Substitutions in a minibinder against a Halobaculum nucleotidyltransferase domain-containing protein

The surface that the binder covers on its target, a nucleotidyltransferase domain-containing protein from Halobaculum, is made of a helical stretch, parts of several strands and the loops around them. Each structure and outcome described here comes from computation, and none has been measured in the laboratory.

Target sequence: MGLSATQETVLDELVGRVPDGVTWCVFGSAAAALHGHDVEPSDIDVFTTEAGAERIRSVFPDAFVGTKELGVSQIDEYRMRGEEVEVVYSVSAKGNQEPLVDLADSEIGSSDGRGVPVLPVRPLVAAYRAMGKHDTAAELAEWFGIESD

Starting binder sequence: SRERERRAFARAMAIITLSLNGVDVDGDLTINVVSYEDDDYYYYDLYVTDANGRRYTLTPRERKN

The 65-residue binder has a helix near its N terminus, followed by a loop and three strands. At the start it has no reliably modelled position on the target. Each trial makes one or two substitutions in the baseline, meaning the best design so far, and is compared with it.

Trial 1. With R to M at position 11 and S to L at position 19, the binder is predicted to bind more weakly. Both substitutions replace polar side chains on its helix with hydrophobic ones. Neither version docks reliably, so contacts cannot explain the result or separate the two effects. The starting design remains the baseline.

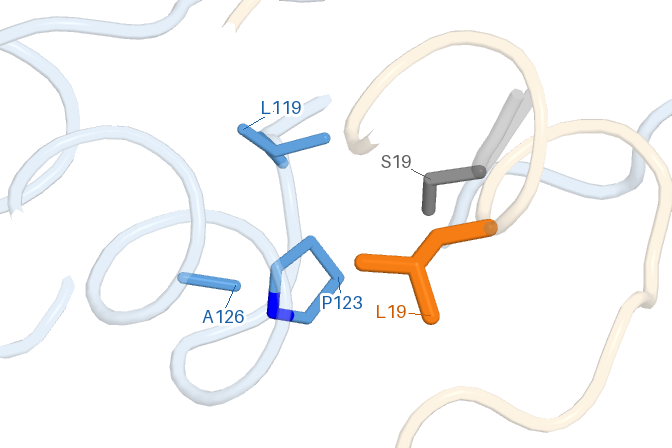
S to L at binder position 19 is shown near target L119, P123 and A126, with the old side chain gray, the new one orange and target residues blue. Dashes in these pictures mark polar contacts in a single prediction; the description keeps to bonds found in a majority of the models.

Trial 2. A to Q at position 8 leaves predicted binding about the same. The substitution puts a longer, polar side chain on the binder's helix, but the placement on the target stays uncertain. It is not kept.

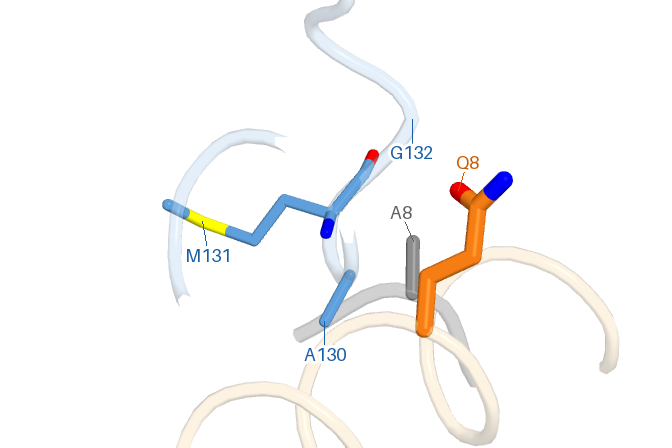
A to Q at binder position 8, with target A130, M131 and G132.

Trial 3. Combining R to A at position 6 with D to E at position 28 makes little difference to predicted binding. The binder's helix loses a positive charge and an acidic side chain in its loop grows longer. No dependable interface emerges, and the baseline stands.

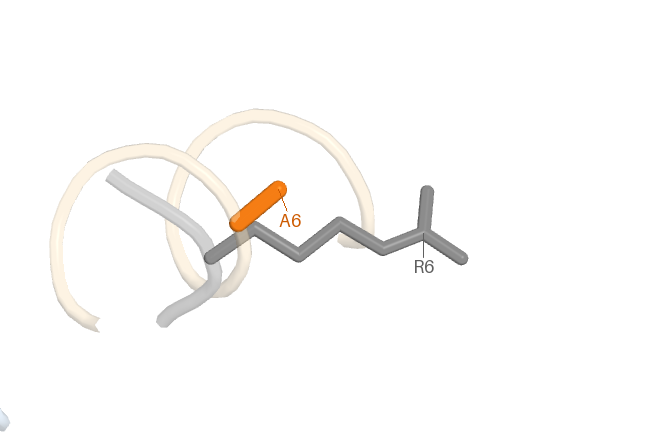
R to A at binder position 6, with the old binder laid onto the new pose and no target residue close enough to draw.

Trial 4. A variant carrying D to R at position 26 and Y to W at position 56 is predicted to bind more weakly. One substitution reverses a charge in the binder's loop, and the other enlarges an aromatic residue in its third strand. Without a trustworthy complex, neither can be singled out, and both are dropped.

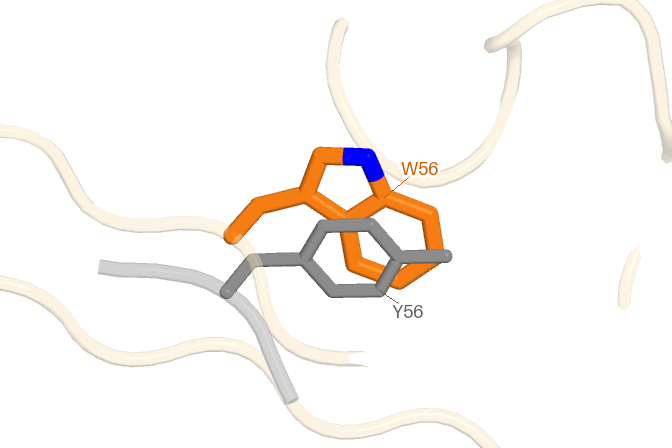
Y to W at binder position 56, with the old binder laid onto the new pose and no target residue within drawing distance.

Trial 5. After A to I at position 8, the binder is expected to bind more weakly. Isoleucine branches next to the backbone and suits a helix less well than alanine or glutamine, which might explain why it fares differently from the substitution in trial 2. No reliable contacts are available to check this, and A8 stays.

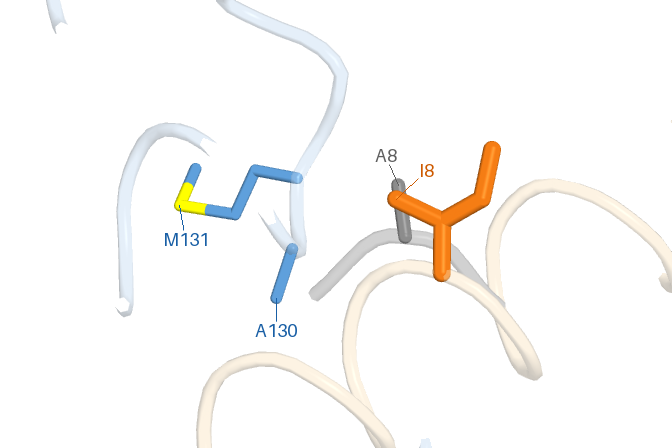
A to I at binder position 8, beside target A130 and M131.

Trial 6. N to Y at position 21 has no clear effect on predicted binding. An aromatic ring at this end of the binder's helix is not enough to settle its position on the target. The baseline is unchanged.

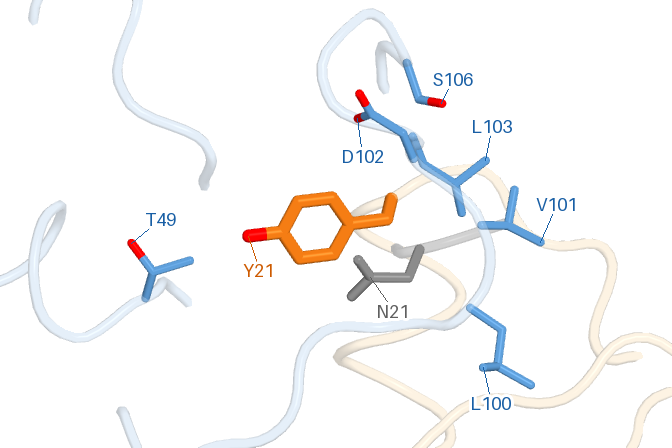
N to Y at binder position 21, with target T49, L100, V101, D102, L103 and S106.

Trial 7. Together, L to I at position 20 and R to E at position 63 give a design predicted to bind more weakly. They reshape a hydrophobic side chain on the binder's helix and reverse a charge in its third strand. Docking remains unresolved, leaving the cause unknown, and the pair is discarded.

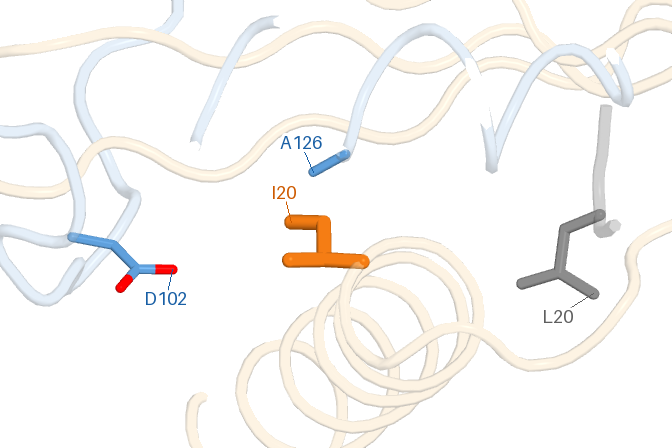
L to I at binder position 20 near target D102 and A126, with the old binder laid onto the new pose.

Trial 8. With R to V at position 6 and Y to K at position 44, predicted binding is essentially unchanged. The binder loses a positive charge on its helix and gains one in place of a ring on its second strand. There is still no well-defined interface to interpret, and neither substitution is retained.

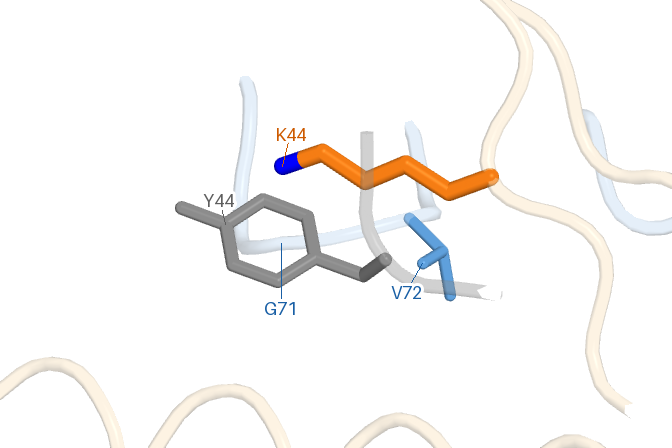
Y to K at binder position 44, with target G71 and V72.

Trial 9. P to F at position 60 yields a binder predicted to bind more tightly. The complex now takes a definite arrangement, with F60, in the binder's third strand, resting against target V72 and S90. The ring plausibly supplies a hydrophobic anchor on the valine. Removing proline, which lacks a backbone NH, may also help the strand form. This variant becomes the baseline.

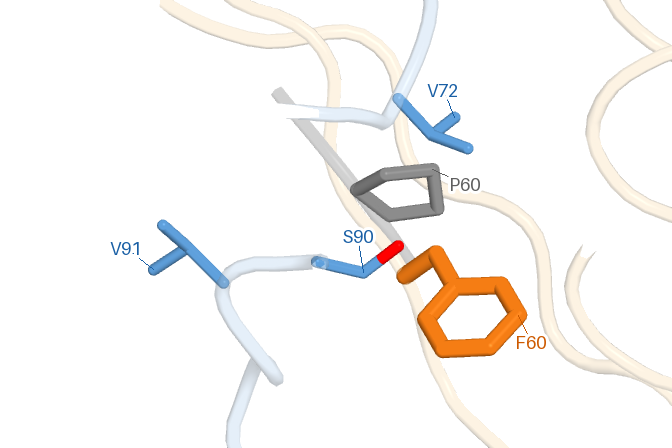
P to F at binder position 60, with target V72, S90 and V91.

Trial 10. Pairing L to I at position 20 with T to R at position 57 leaves predicted binding about level. Binder L20 lies against target T23, W24, C25, F47 and I108 and makes a backbone hydrogen bond to S106. Isoleucine loses that bond and the W24 contact but keeps the rest, suggesting that similar hydrophobic bulk can serve here. In the third strand, binder T57 contacts target P99, whereas R57 only grazes N96 and Q97. The pair is not adopted.

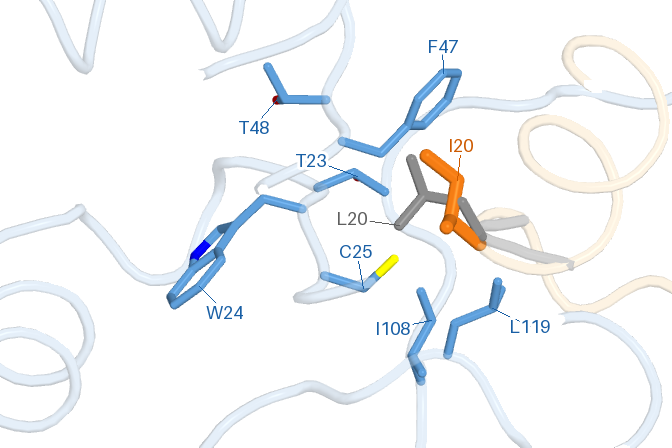
L to I at binder position 20, among target T23, W24, C25, F47, T48, I108 and L119.

Trial 11. With F to Q at position 9, the binder is predicted to bind far more tightly. F9, on its helix, lies across target L70, G71, V72, S73 and M131. Glutamine keeps contact with G71 and V72 and forms hydrogen bonds to the backbone of L70 and V72 and to S73. The likely explanation is that an amide can satisfy polar groups that a phenyl ring merely covers. Binder R6 also gains contact with target G71, and binder M13 with S73, while binder A10 leaves V72 and L20 loses its backbone bond to S106. Q9 joins F60 in the baseline.

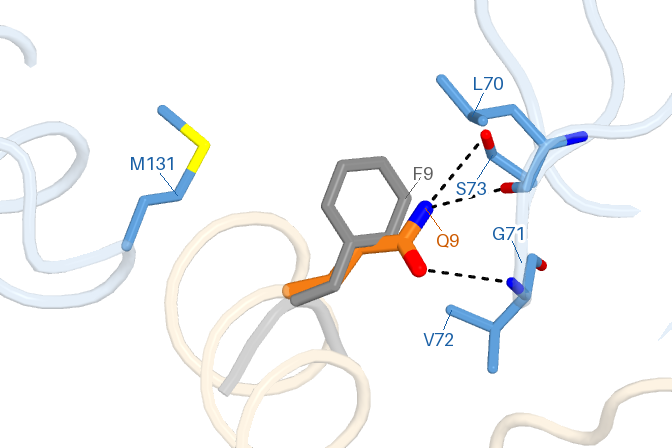
F to Q at binder position 9, with target L70, G71, V72, S73 and M131.

Trial 12. T to L at position 57 produces no appreciable change in predicted binding. In this baseline the binder's threonine only brushes target N96, P99 and L100, and leucine is similarly marginal beside Q97, L100 and V101. The position appears too peripheral for extra hydrophobic surface to matter. T57 is retained.

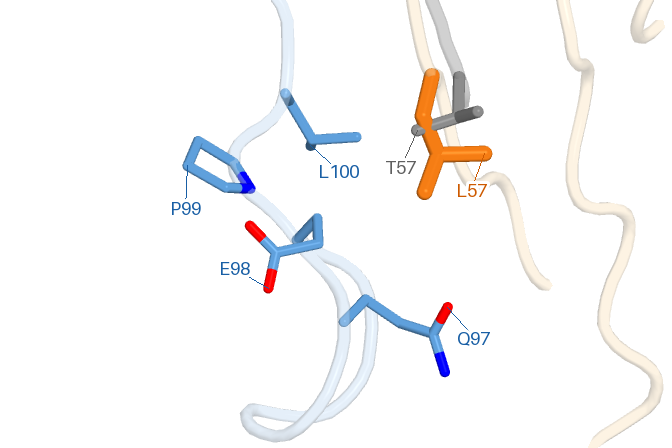
T to L at binder position 57, near target Q97, E98, P99 and L100.

Trial 13. The variant with L to A at position 20 is predicted to bind much more weakly. The binder's leucine reaches target T23, W24, C25 and F47, while alanine reaches only F47. New contacts elsewhere, binder M13 with target V88 and a backbone hydrogen bond from binder N21 to target S106, do not compensate. Given that isoleucine is tolerated in trial 10, the probable cause is lost hydrophobic volume. L20 stays.

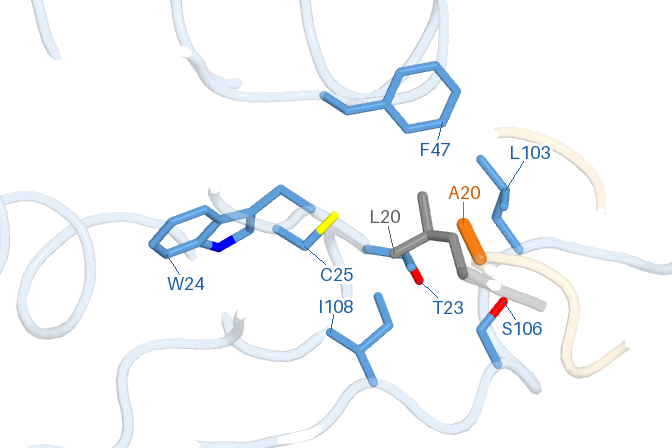
L to A at binder position 20, with target T23, W24, C25, F47, L103, S106 and I108.

Trial 14. I to R at position 15 gives a design expected to bind far more weakly. Binder I15 sits against A126 on the target's helix, and with arginine the complex no longer has a dependable arrangement. A long, charged side chain is probably a poor match for this small nonpolar patch. The substitution is rejected.

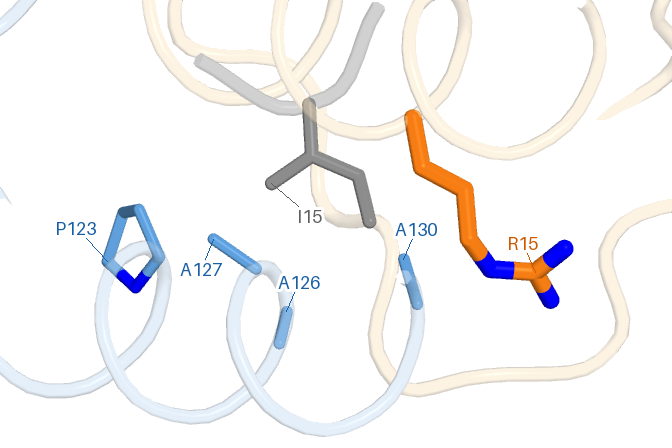
I to R at binder position 15, facing target P123, A126, A127 and A130.

Trial 15. Following D to E at position 26, the binder is predicted to bind much more weakly. D26, in its loop, lies against target R122, whereas the glutamate variant cannot be placed with confidence. Because the charge is preserved, side-chain length or the loop's shape may be what matters, though this contact alone does not explain so large an effect. The baseline keeps D26.

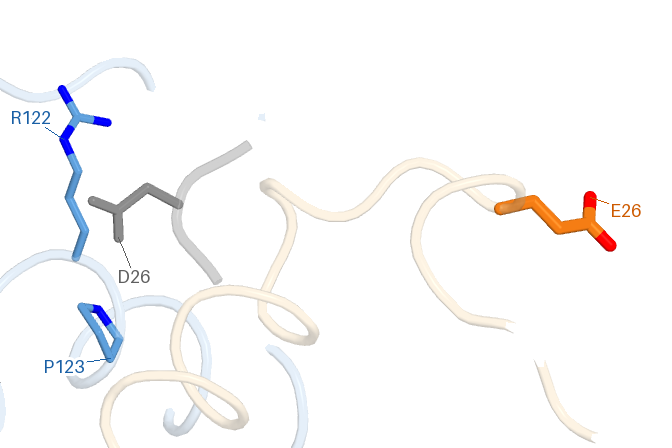
D to E at binder position 26 near target R122 and P123, with the variant laid onto the earlier design's pose.

Trial 16. N to F at position 21, together with Y to R at position 36, gives a binder predicted to bind more tightly. Binder N21 contacts target L103, and phenylalanine extends that contact to T23 and T49, where a ring can cover methyl-bearing side chains. Position 36, in the binder's first strand, has no persistent target contact with either residue. The contacts point toward F21, but neither substitution is tested alone. The similar tyrosine makes no clear difference in trial 6, although that binder lacks a settled placement. Both substitutions enter the baseline.

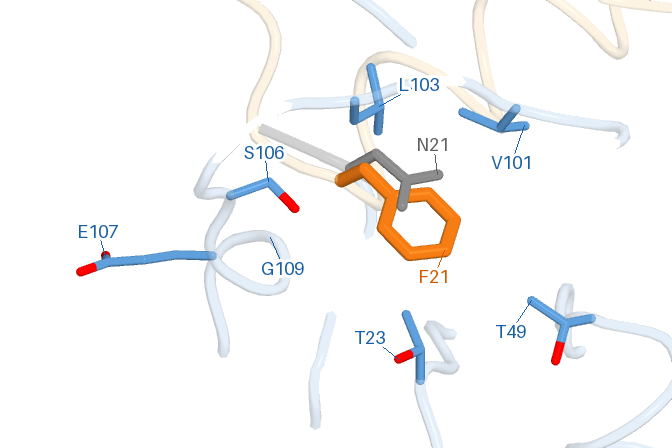
N to F at binder position 21, with target T23, T49, V101, L103, S106, E107 and G109.

Trial 17. With M to H at position 13, the design is predicted to bind more weakly. Both side chains reach from the binder's helix to target F47, V72 and S73. Histidine even adds a hydrogen bond to S73, and binder Y43 gains contact with target A93, so lost contacts are not the explanation. Flexible, nonpolar methionine may simply fit beside F47 and V72 better than a rigid, polar ring. M13 is kept.

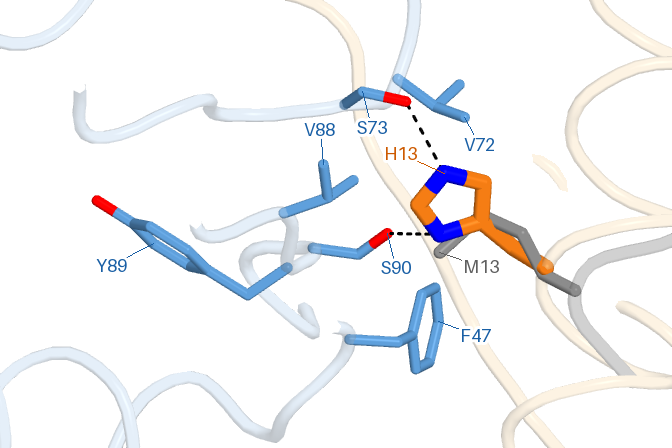
M to H at binder position 13, with target F47, V72, S73, V88, Y89 and S90.

Trial 18. Predicted binding holds about steady after N to E at position 32. Neither residue makes lasting contact with the target from the binder's first strand, which is consistent with the added charge having little effect. The baseline does not change.

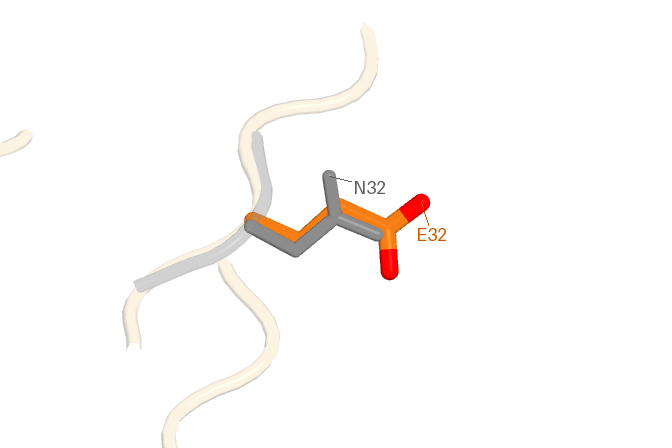
N to E at binder position 32, where no target residue is near enough to draw.

Trial 19. A to Q at position 8 leaves the binder predicted to bind about as tightly as the baseline. Its alanine skims target A130 and M131, while glutamine makes fuller contact with M131, and binder F21 additionally reaches target P99. These additions seem to lie at the rim of the interface, where they contribute little. As in trial 2, the substitution is not kept.

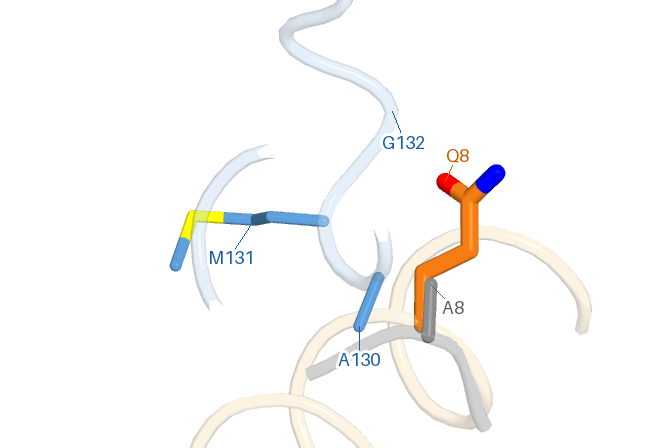
A to Q at binder position 8, alongside target A130, M131 and G132.

The best design overall is the one from trial 16. It carries F to Q at position 9, N to F at position 21, Y to R at position 36 and P to F at position 60. It has a confidently modelled interface and is predicted to bind far more tightly than the starting design.

Final binder sequence: SRERERRAQARAMAIITLSLFGVDVDGDLTINVVSREDDDYYYYDLYVTDANGRRYTLTFRERKN

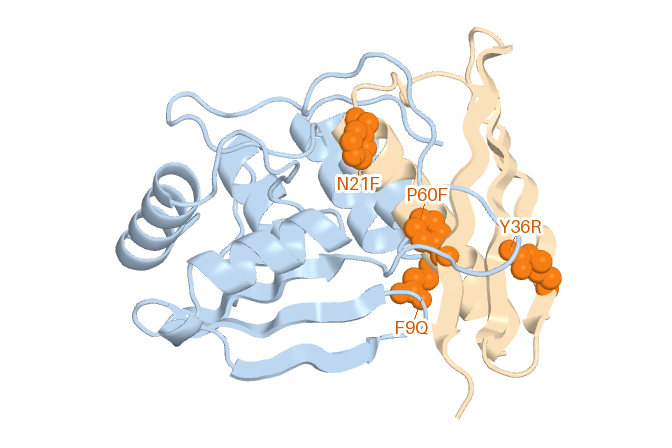
The whole final complex, with the target pale blue, the binder pale orange and side chains that differ from the start as orange spheres.

For this target, the predictions favor a binder helix with a mostly nonpolar face and a precisely placed polar residue. That residue is glutamine at position 9, hydrogen bonding to target S73 and the backbone of L70 and V72. Further along, they favor methionine at 13 against target F47 and V72, isoleucine at 15 against A126, and a leucine-sized hydrophobic side chain at 20 against T23, W24 and C25. Phenylalanine at 21 covers target T23, T49 and L103, though its predicted benefit cannot be separated from that of R36. Binder A12 and I16, which are never varied, extend this face over target F27, F47, L119, A127 and M131.

Outside the helix, the predictions favor phenylalanine over proline at binder position 60, against target V72 and S90, and aspartate at 26, beside target R122. They disfavor phenylalanine at 9, alanine at 20, arginine at 15, glutamate at 26, and histidine at 13 despite its extra hydrogen bond. The substitutions tried at the peripheral or non-contacting positions 8, 32 and 57 offer no predicted gain.